The starting design was a 68-residue minibinder of three helices, set against a largely helical surface of phage tail assembly chaperone G from Mammaliicoccus.

Target sequence: MKRNFIRLVKEVKSNDEVEFATYVTPVFISTDIVFEAADIVAEIESGKSKKTERELYEIMYELIVRIYNNQFTVEELRKGISAPMLQDTFTEQIQFIAAGAMDDERKKQLKEILK

Starting binder: MEEFIEFLKSMNIKDQIIVFFAALIIYVLEENNDDDDDEDKKKILKKSKKILKKYYKNYKKRKRKKNQ

The predicted pose of the binder on its target:
């Protein structure tokens, strides 16, 4: 099983020195998340959801925290990603799950799905 | 996979969430084959693959229109 990482700013010191923490996805991600994920997808895709853009970002934060098995909180994630890097961070995490963490067989499966 | 990265970057947050959850479901369920005996999980897996395919096809359609 391949693992991903995320690097969060933990502290910006008075001399502008930045302290980071690095977290790695666990070896195992429980299948219990599947039902939560399916429910969220169904709600959002239905078009009946009235969620604001801010609420959607919070859902994305919650998903990332869940993938990292609560090694950090949503608040730590929100504070630990600089604003200009936010979209790049989301893209990297999605890419990791969809393609970059998969072995060659799963990469082939993804290509077949996307055909 | 460069095209897949461009697909991911092209989406608003709402679409990114849908694609992220769909990709996560596929990853988890296909990684843990022994857990695939559940009929509900099989149904969810099939739907997730359809969702991912739908969003990618729509992206490809928009990309062709934009390039014309």
């Amino acid at each position: 099983m391949k693992r991903n990482f995320i690097r969060l700013v933990k502290e910006v010191k008075s001399n502008d020195e930045v302290e980071f923490a690095t977290y790695v996805t666990p070896v195992f991600i429980s299948t219990d998340i599947v039902f939560e994920a399916a429910d969220i997808v169904a709600e959002i895709e239905s078009g009946k959801s009235k969620k604001t853009e801010r609420e959607l970002y919070e859902i994305m934060y919650e998903l990332i925290v869940r993938i990292y098995n609560n090694q950090f909180t949503v608040e730590e994630l929100r504070k630990g990603i600089s604003a200009p890097m936010l979209q790049d961070t989301f893209t990297e995490q999605i890419q990791f799950i969809a393609a970059g963490a998969m072995d060659d067989e799963r990469k082939k499966q993804l290509k077949e799905i996307l055909k | 996979m460069e095209e897949f990265i461009e697909f991911l970057k092209s989406m608003n947050i709402k679409d990114q969430i849908i694609v992220f959850f769909a990709a996560l479901i596929i990853y988890v369920l296909e990684e843990n084959n022994d857990d695939d005996d559940d009929e509900d999980k099989k149904k969810i897996l099939k739907k997730s693959k359809k969702i991912l395919k739908k969003y990618y096809k729509n992206y490809k359609k928009r990309k062709r229109k934009k390039n014309q």

The binder's second helix formed the heart of the interface, laying Ile13, Ile17, Phe20, Phe21, Leu24 and Val28 against mostly hydrophobic target residues, while the other helices added flanking contacts. All structures and effects on binding were computational judgments drawn from modelled interfaces, not measurements. Each step was compared with the incumbent, the best design up to that point.

Step 1 made K14I+V28K, where binder Lys14 had touched target Ile44, and Val28 target Ile29, Thr31 and Val34. In summary, the prediction was a setback. No reliable pose emerged, so contacts could not explain it, and the pair was dropped.

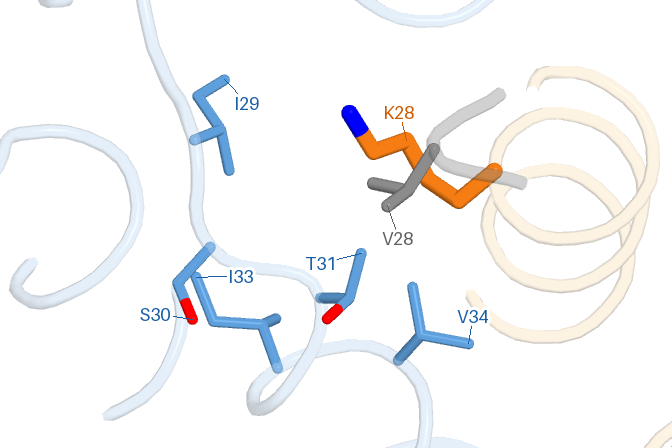
V28K beside target Ile29, Thr31 and Val34, with the old side chain gray, the new one orange and target residues blue. In every panel, a dashed line is a polar contact in that particular model; the text follows the consensus of the predictions, so the two can differ.

Step 2 tried F20I+Y56I. Binder Phe20 had filled a target pocket including Met60, Leu63, Ile67, Ile94 and Ile97, and Tyr56 had rested on target Leu114. If these replacements were made, binding would probably be unaffected, so the incumbent stayed. Ile20 reached only target Met60 and Ile94, and Ile56 had no stable partner, suggesting that neither ring was essential.

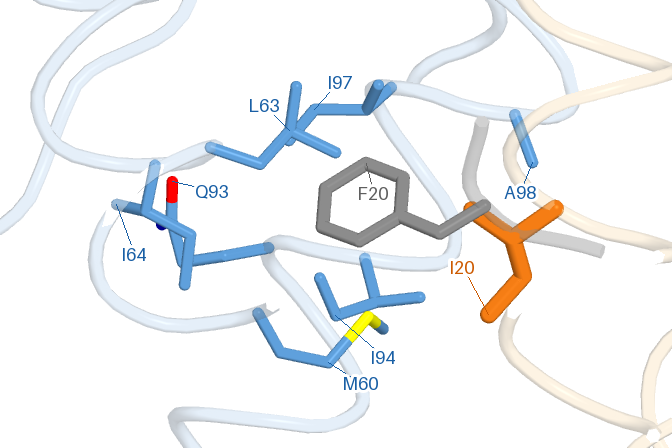
F20I among target Met60, Leu63, Ile94 and Ile97.

Step 3, I5L, altered a first-helix residue lying against target Gln95. With it in place, the target was predicted to be engaged about as well as by the incumbent, which remained. Leu5 kept that contact and added target Thr91, apparently to little effect.

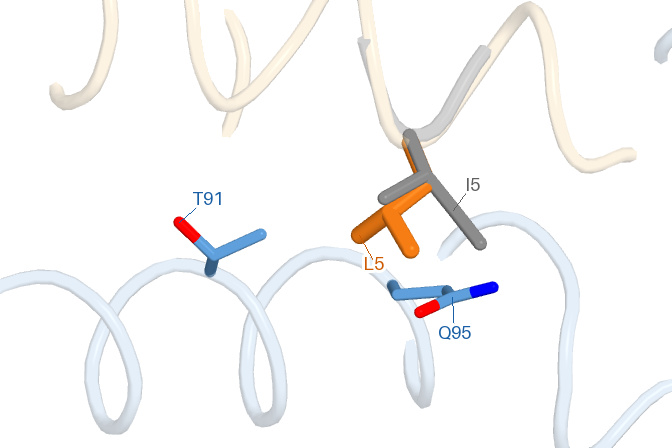
I5L beside target Thr91 and Gln95.

Step 4, I25V, shortened a second-helix side chain touching target Val34, Ala37 and Ala38. The modelled complex was likely no different in strength, and the replacement was set aside. Val25 retained only Val34, while binder Phe21 picked up target Ala38, perhaps compensating.

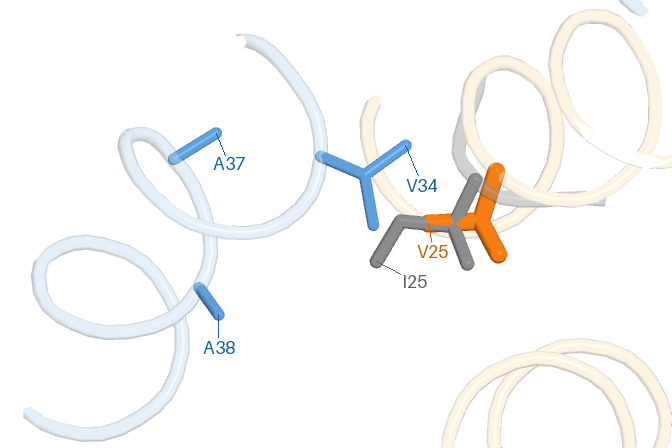
I25V facing target Val34, Ala37 and Ala38.

Step 5 introduced D35K+Y55H. Asp35, in a binder loop, had no lasting target contact, and third-helix Tyr55 grazed target Glu45. Under this pair, predicted affinity held steady and the incumbent stood. Lys35 likewise stayed clear, and His55 only brushed Glu45.

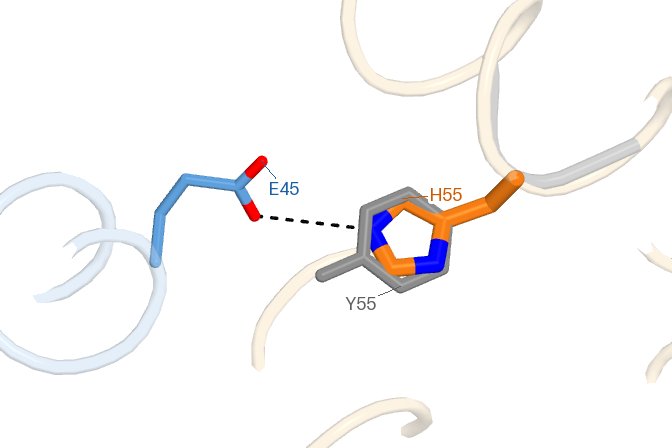
Y55H near target Glu45.

Step 6, Y56R, replaced the third-helix ring resting on target Leu114. The computed verdict was a neutral change, which was not kept. Arg56 found no steady partner, implying that this contact was dispensable.

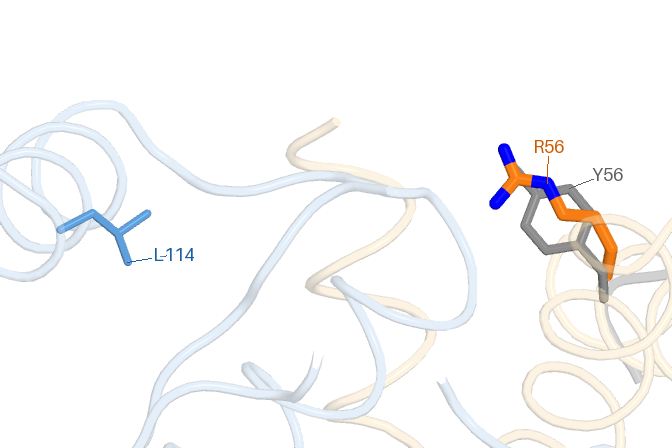
Y56R near target Leu114.

Step 7, F20I+I26D, changed the binder's pocket-filling Phe20 along with Ile26, which had touched target Ile113. Were both made, binding would be expected to stay much the same, so neither was adopted. Ile20 met target Met60, Ile94 and Ile97, while Asp26 made no stable contact. A smaller hydrophobic residue again seemed adequate in the pocket.

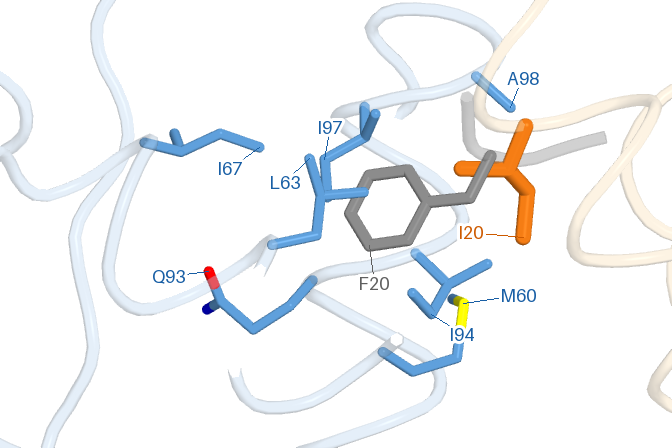
F20I among target Met60, Ile67, Ile94 and Ile97.

Step 8 made I5T+I18V, where binder Ile5 had touched target Gln95, and Ile18 target Ile44 and Glu45. With these in place, the target was predicted to be engaged better, and this design became the incumbent. Thr5 hydrogen-bonded to Gln95, and Val18 kept only Ile44, while binder Tyr55 gained a hydrogen bond to target Glu45. The shorter valine may have made room for that bond, although neither replacement was tested alone.

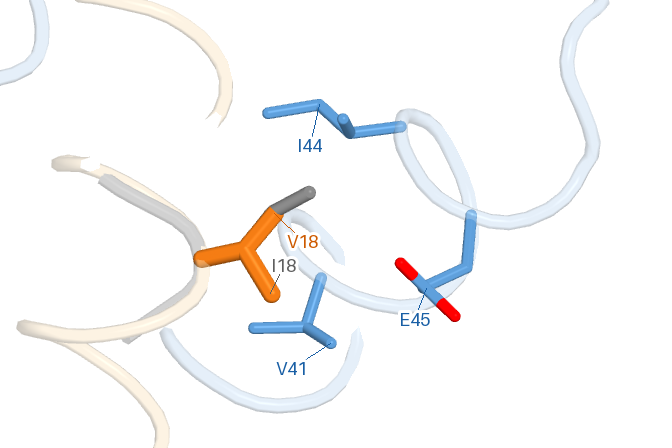
I18V beside target Val41, Ile44 and Glu45.

Step 9 tried I13P+E31I at opposite ends of the second helix. Binder Ile13 had nestled among target Leu56, Tyr57, Met60 and Phe90, and Glu31 had formed a salt bridge with target Arg106. The modelled complex was likely looser than the incumbent's, and the pair was discarded. Pro13 touched only target Glu53 and Tyr57, and Ile31 met target Lys2. Either reduced packing or the lost charge pair could have been responsible.

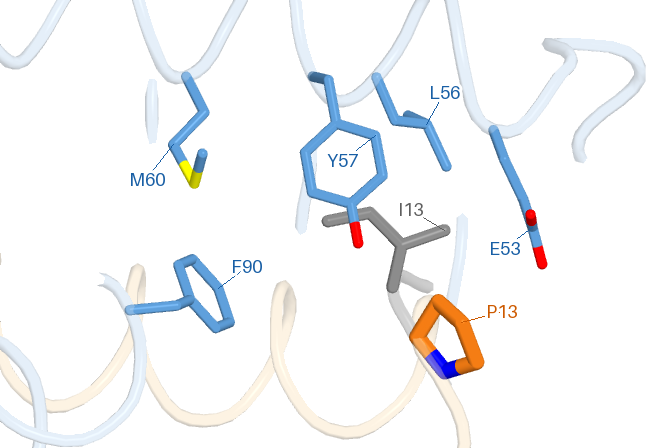
I13P near target Glu53, Leu56, Tyr57 and Phe90.

Step 10 introduced V28K+Y55V. Binder Val28 had sat against target Ile29, Thr31 and Val34, and Tyr55 had hydrogen-bonded to target Glu45. Under these replacements, predicted affinity went down, leaving the incumbent in place. Lys28 still touched Ile29 and Val34 and bonded to the Ile29 backbone, whereas Val55 lost Glu45. A charge on a mostly nonpolar patch would fit both V28K results, but the missing tyrosine bond may also have mattered.

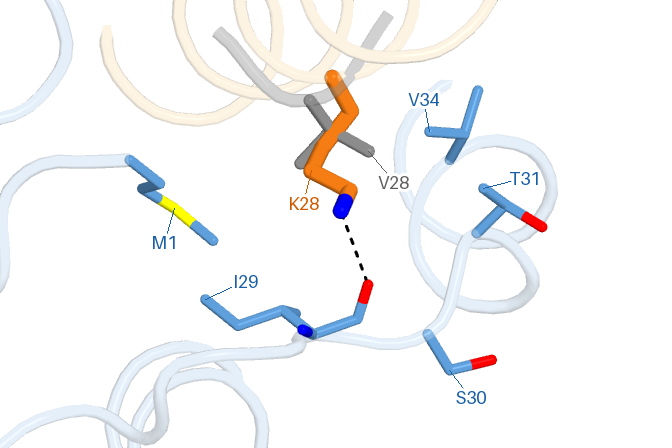
V28K near target Met1, Ile29, Thr31 and Val34.

Step 11 made I17V+D35Y. Binder Ile17 had contacted target Ile44, Leu56 and Ile59, while Asp35 had no steady partner. The predicted result was an improvement, and both were carried forward. Val17 exchanged Ile59 for target Met60, binder Gln16 gained target Phe90, and Tyr35 remained unengaged. The smaller valine may have let the helix settle differently, though a contribution from the loop could not be excluded.

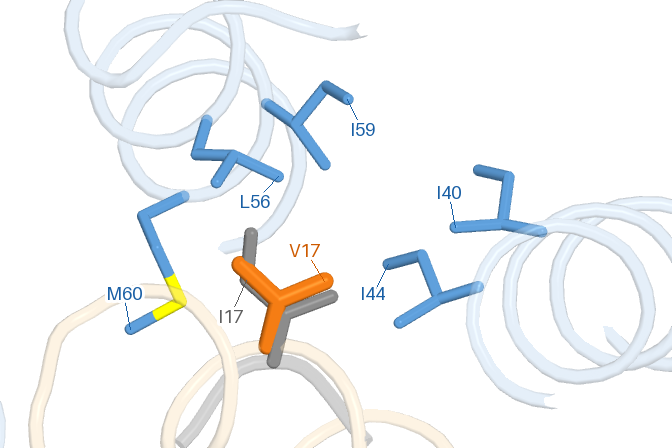
I17V among target Ile44, Leu56, Ile59 and Met60.

Step 12, K54R+Y56F, altered the binder's Lys54, salt-bridged to target Glu45, and Tyr56, lying on target Leu114. If these were made, binding would probably be unchanged, so the incumbent was retained. Both interactions persisted, as might be expected when charge and aromatic character are conserved.

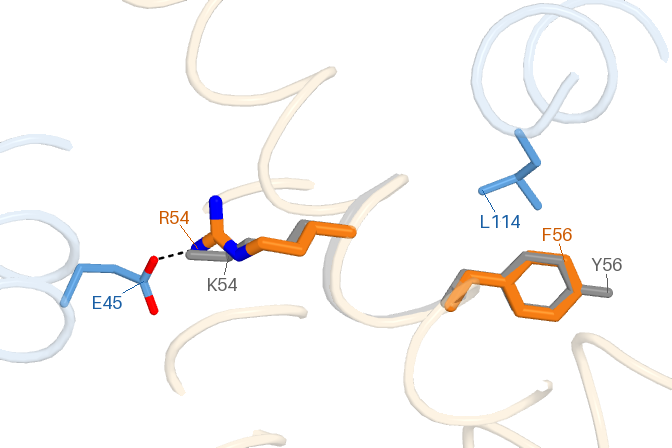
K54R+Y56F with target Glu45 and Leu114.

Step 13 tried I13V+Y56Q. Binder Ile13 by then touched target Glu53, Leu56, Tyr57 and Phe90, and Tyr56 still met target Leu114. With this pair in place, predicted engagement was worse than the incumbent's, and it was rejected. Val13 no longer reached Phe90, Gln56 left Leu114, and binder Gln16 lost target Phe90 and Ile94. Since Y56R had earlier shed Leu114 harmlessly, shortening residue 13 was the likelier, though unproven, cause.

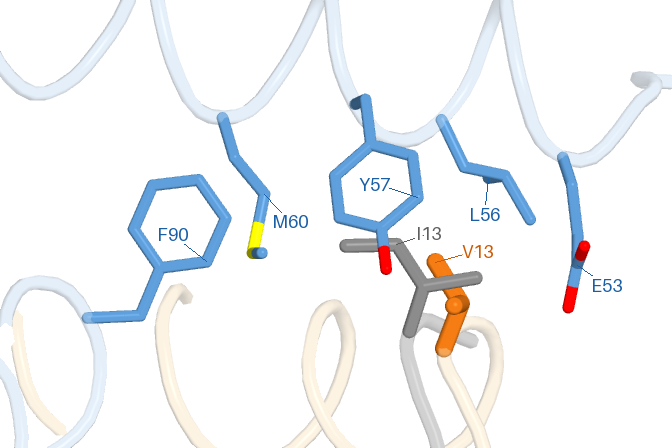
I13V near target Leu56, Tyr57 and Phe90.

Step 14, L24H, put a polar ring where the binder's leucine had touched target Ile33, Leu63, Ile67 and Ile97. The modelled complex was likely about as tight as the incumbent's, and the replacement was not retained. His24 kept Leu63 and Ile67. New hydrogen bonds from binder Asn32 and Asp34 to the target may have offset the lost packing.

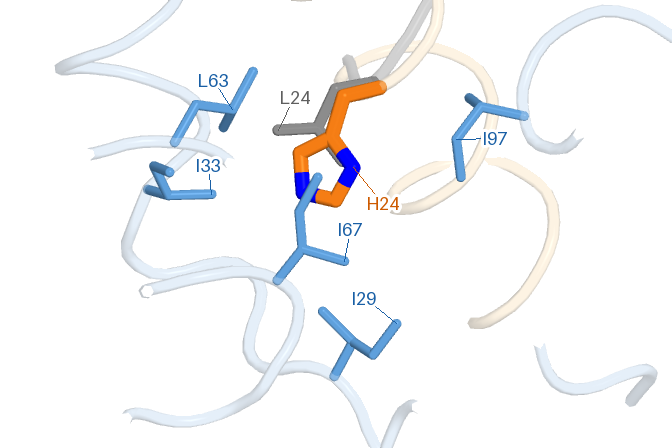
L24H among target Ile33, Leu63, Ile67 and Ile97.

Step 15 introduced F4M+I13M. In the binder's first helix, Phe4 had lain against target Ala98, Leu110 and Leu114, while Ile13 had met target Glu53, Leu56, Tyr57 and Phe90. Under this pair, predicted affinity fell sharply, and the incumbent stood. Met4 merely skimmed target Met102, and Met13 lost Phe90. Flexible methionines may have loosened two anchors at once, but their shares could not be separated.

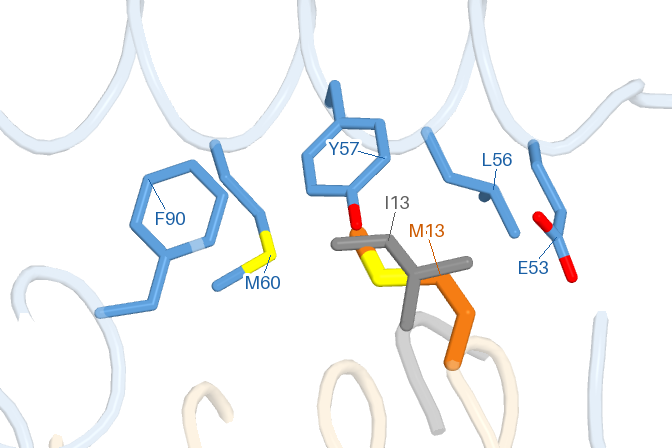
I13M near target Glu53, Leu56, Tyr57 and Phe90.

Step 16, F21H, changed a second-helix ring surrounded by target Ala37, Ile40, Val41, Ile59 and Leu63. In summary, the prediction was an improvement, and the replacement was kept. His21 retained Ala37, Ile40 and Leu63. Elsewhere, binder Gln16 gained target Met60, Ile25 regained target Val34, and Asn32 hydrogen-bonded to the backbone of target Ile29. The histidine's own contacts did not explain the gain, but its smaller ring may have helped the helix seat.

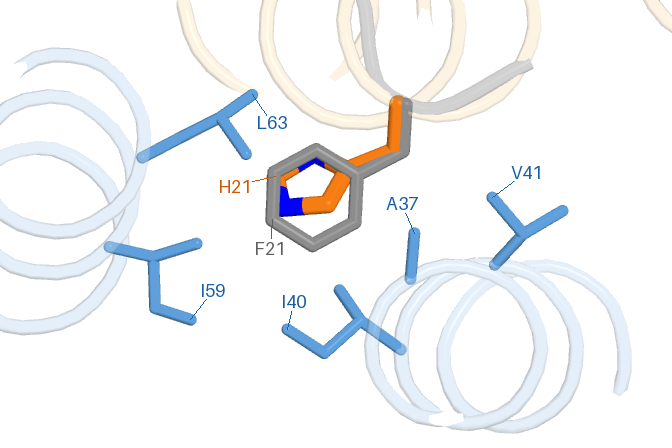
F21H among target Ala37, Ile40, Val41, Ile59 and Leu63.

The best design overall carried I5T+I17V+I18V+F21H+D35Y. Its interface was modelled with confidence, and it was predicted to bind far better than the starting design.

Final binder: MEEFTEFLKSMNIKDQVVVFHAALIIYVLEENNDYDDDEDKKKILKKSKKILKKYYKNYKKRKRKKNQ

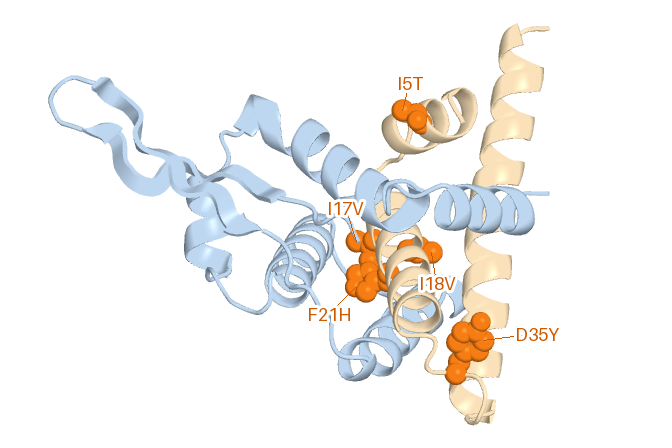
The final complex, with the target pale blue, the binder pale orange and side chains differing from the start as orange spheres.

For this target, the predictions favored a mostly hydrophobic central helix with moderate bulk facing the target's Ala37 to Ile44 stretch: histidine at binder position 21 and valines at 17 and 18, although the valines arrived together with Tyr35 and Thr5. Binder Phe20, Leu24 and Ile25 supplied much of the remaining core packing, yet tolerated isoleucine, histidine and valine, respectively. Around that core, the favored designs kept Ile13 reaching target Phe90, Phe4 against target Ala98 and Leu114, and a small nonpolar Val28. They also offered polar partners, with binder Lys54 and Tyr55 meeting target Glu45 and a glutamate pairing with target Arg106, whereas binder position 56 appeared permissive. The changes to avoid, all inferred from paired replacements, were proline, valine or methionine at binder position 13, lysine at 28, and possibly the loss of Phe4, Lys14, Glu31 or Tyr55.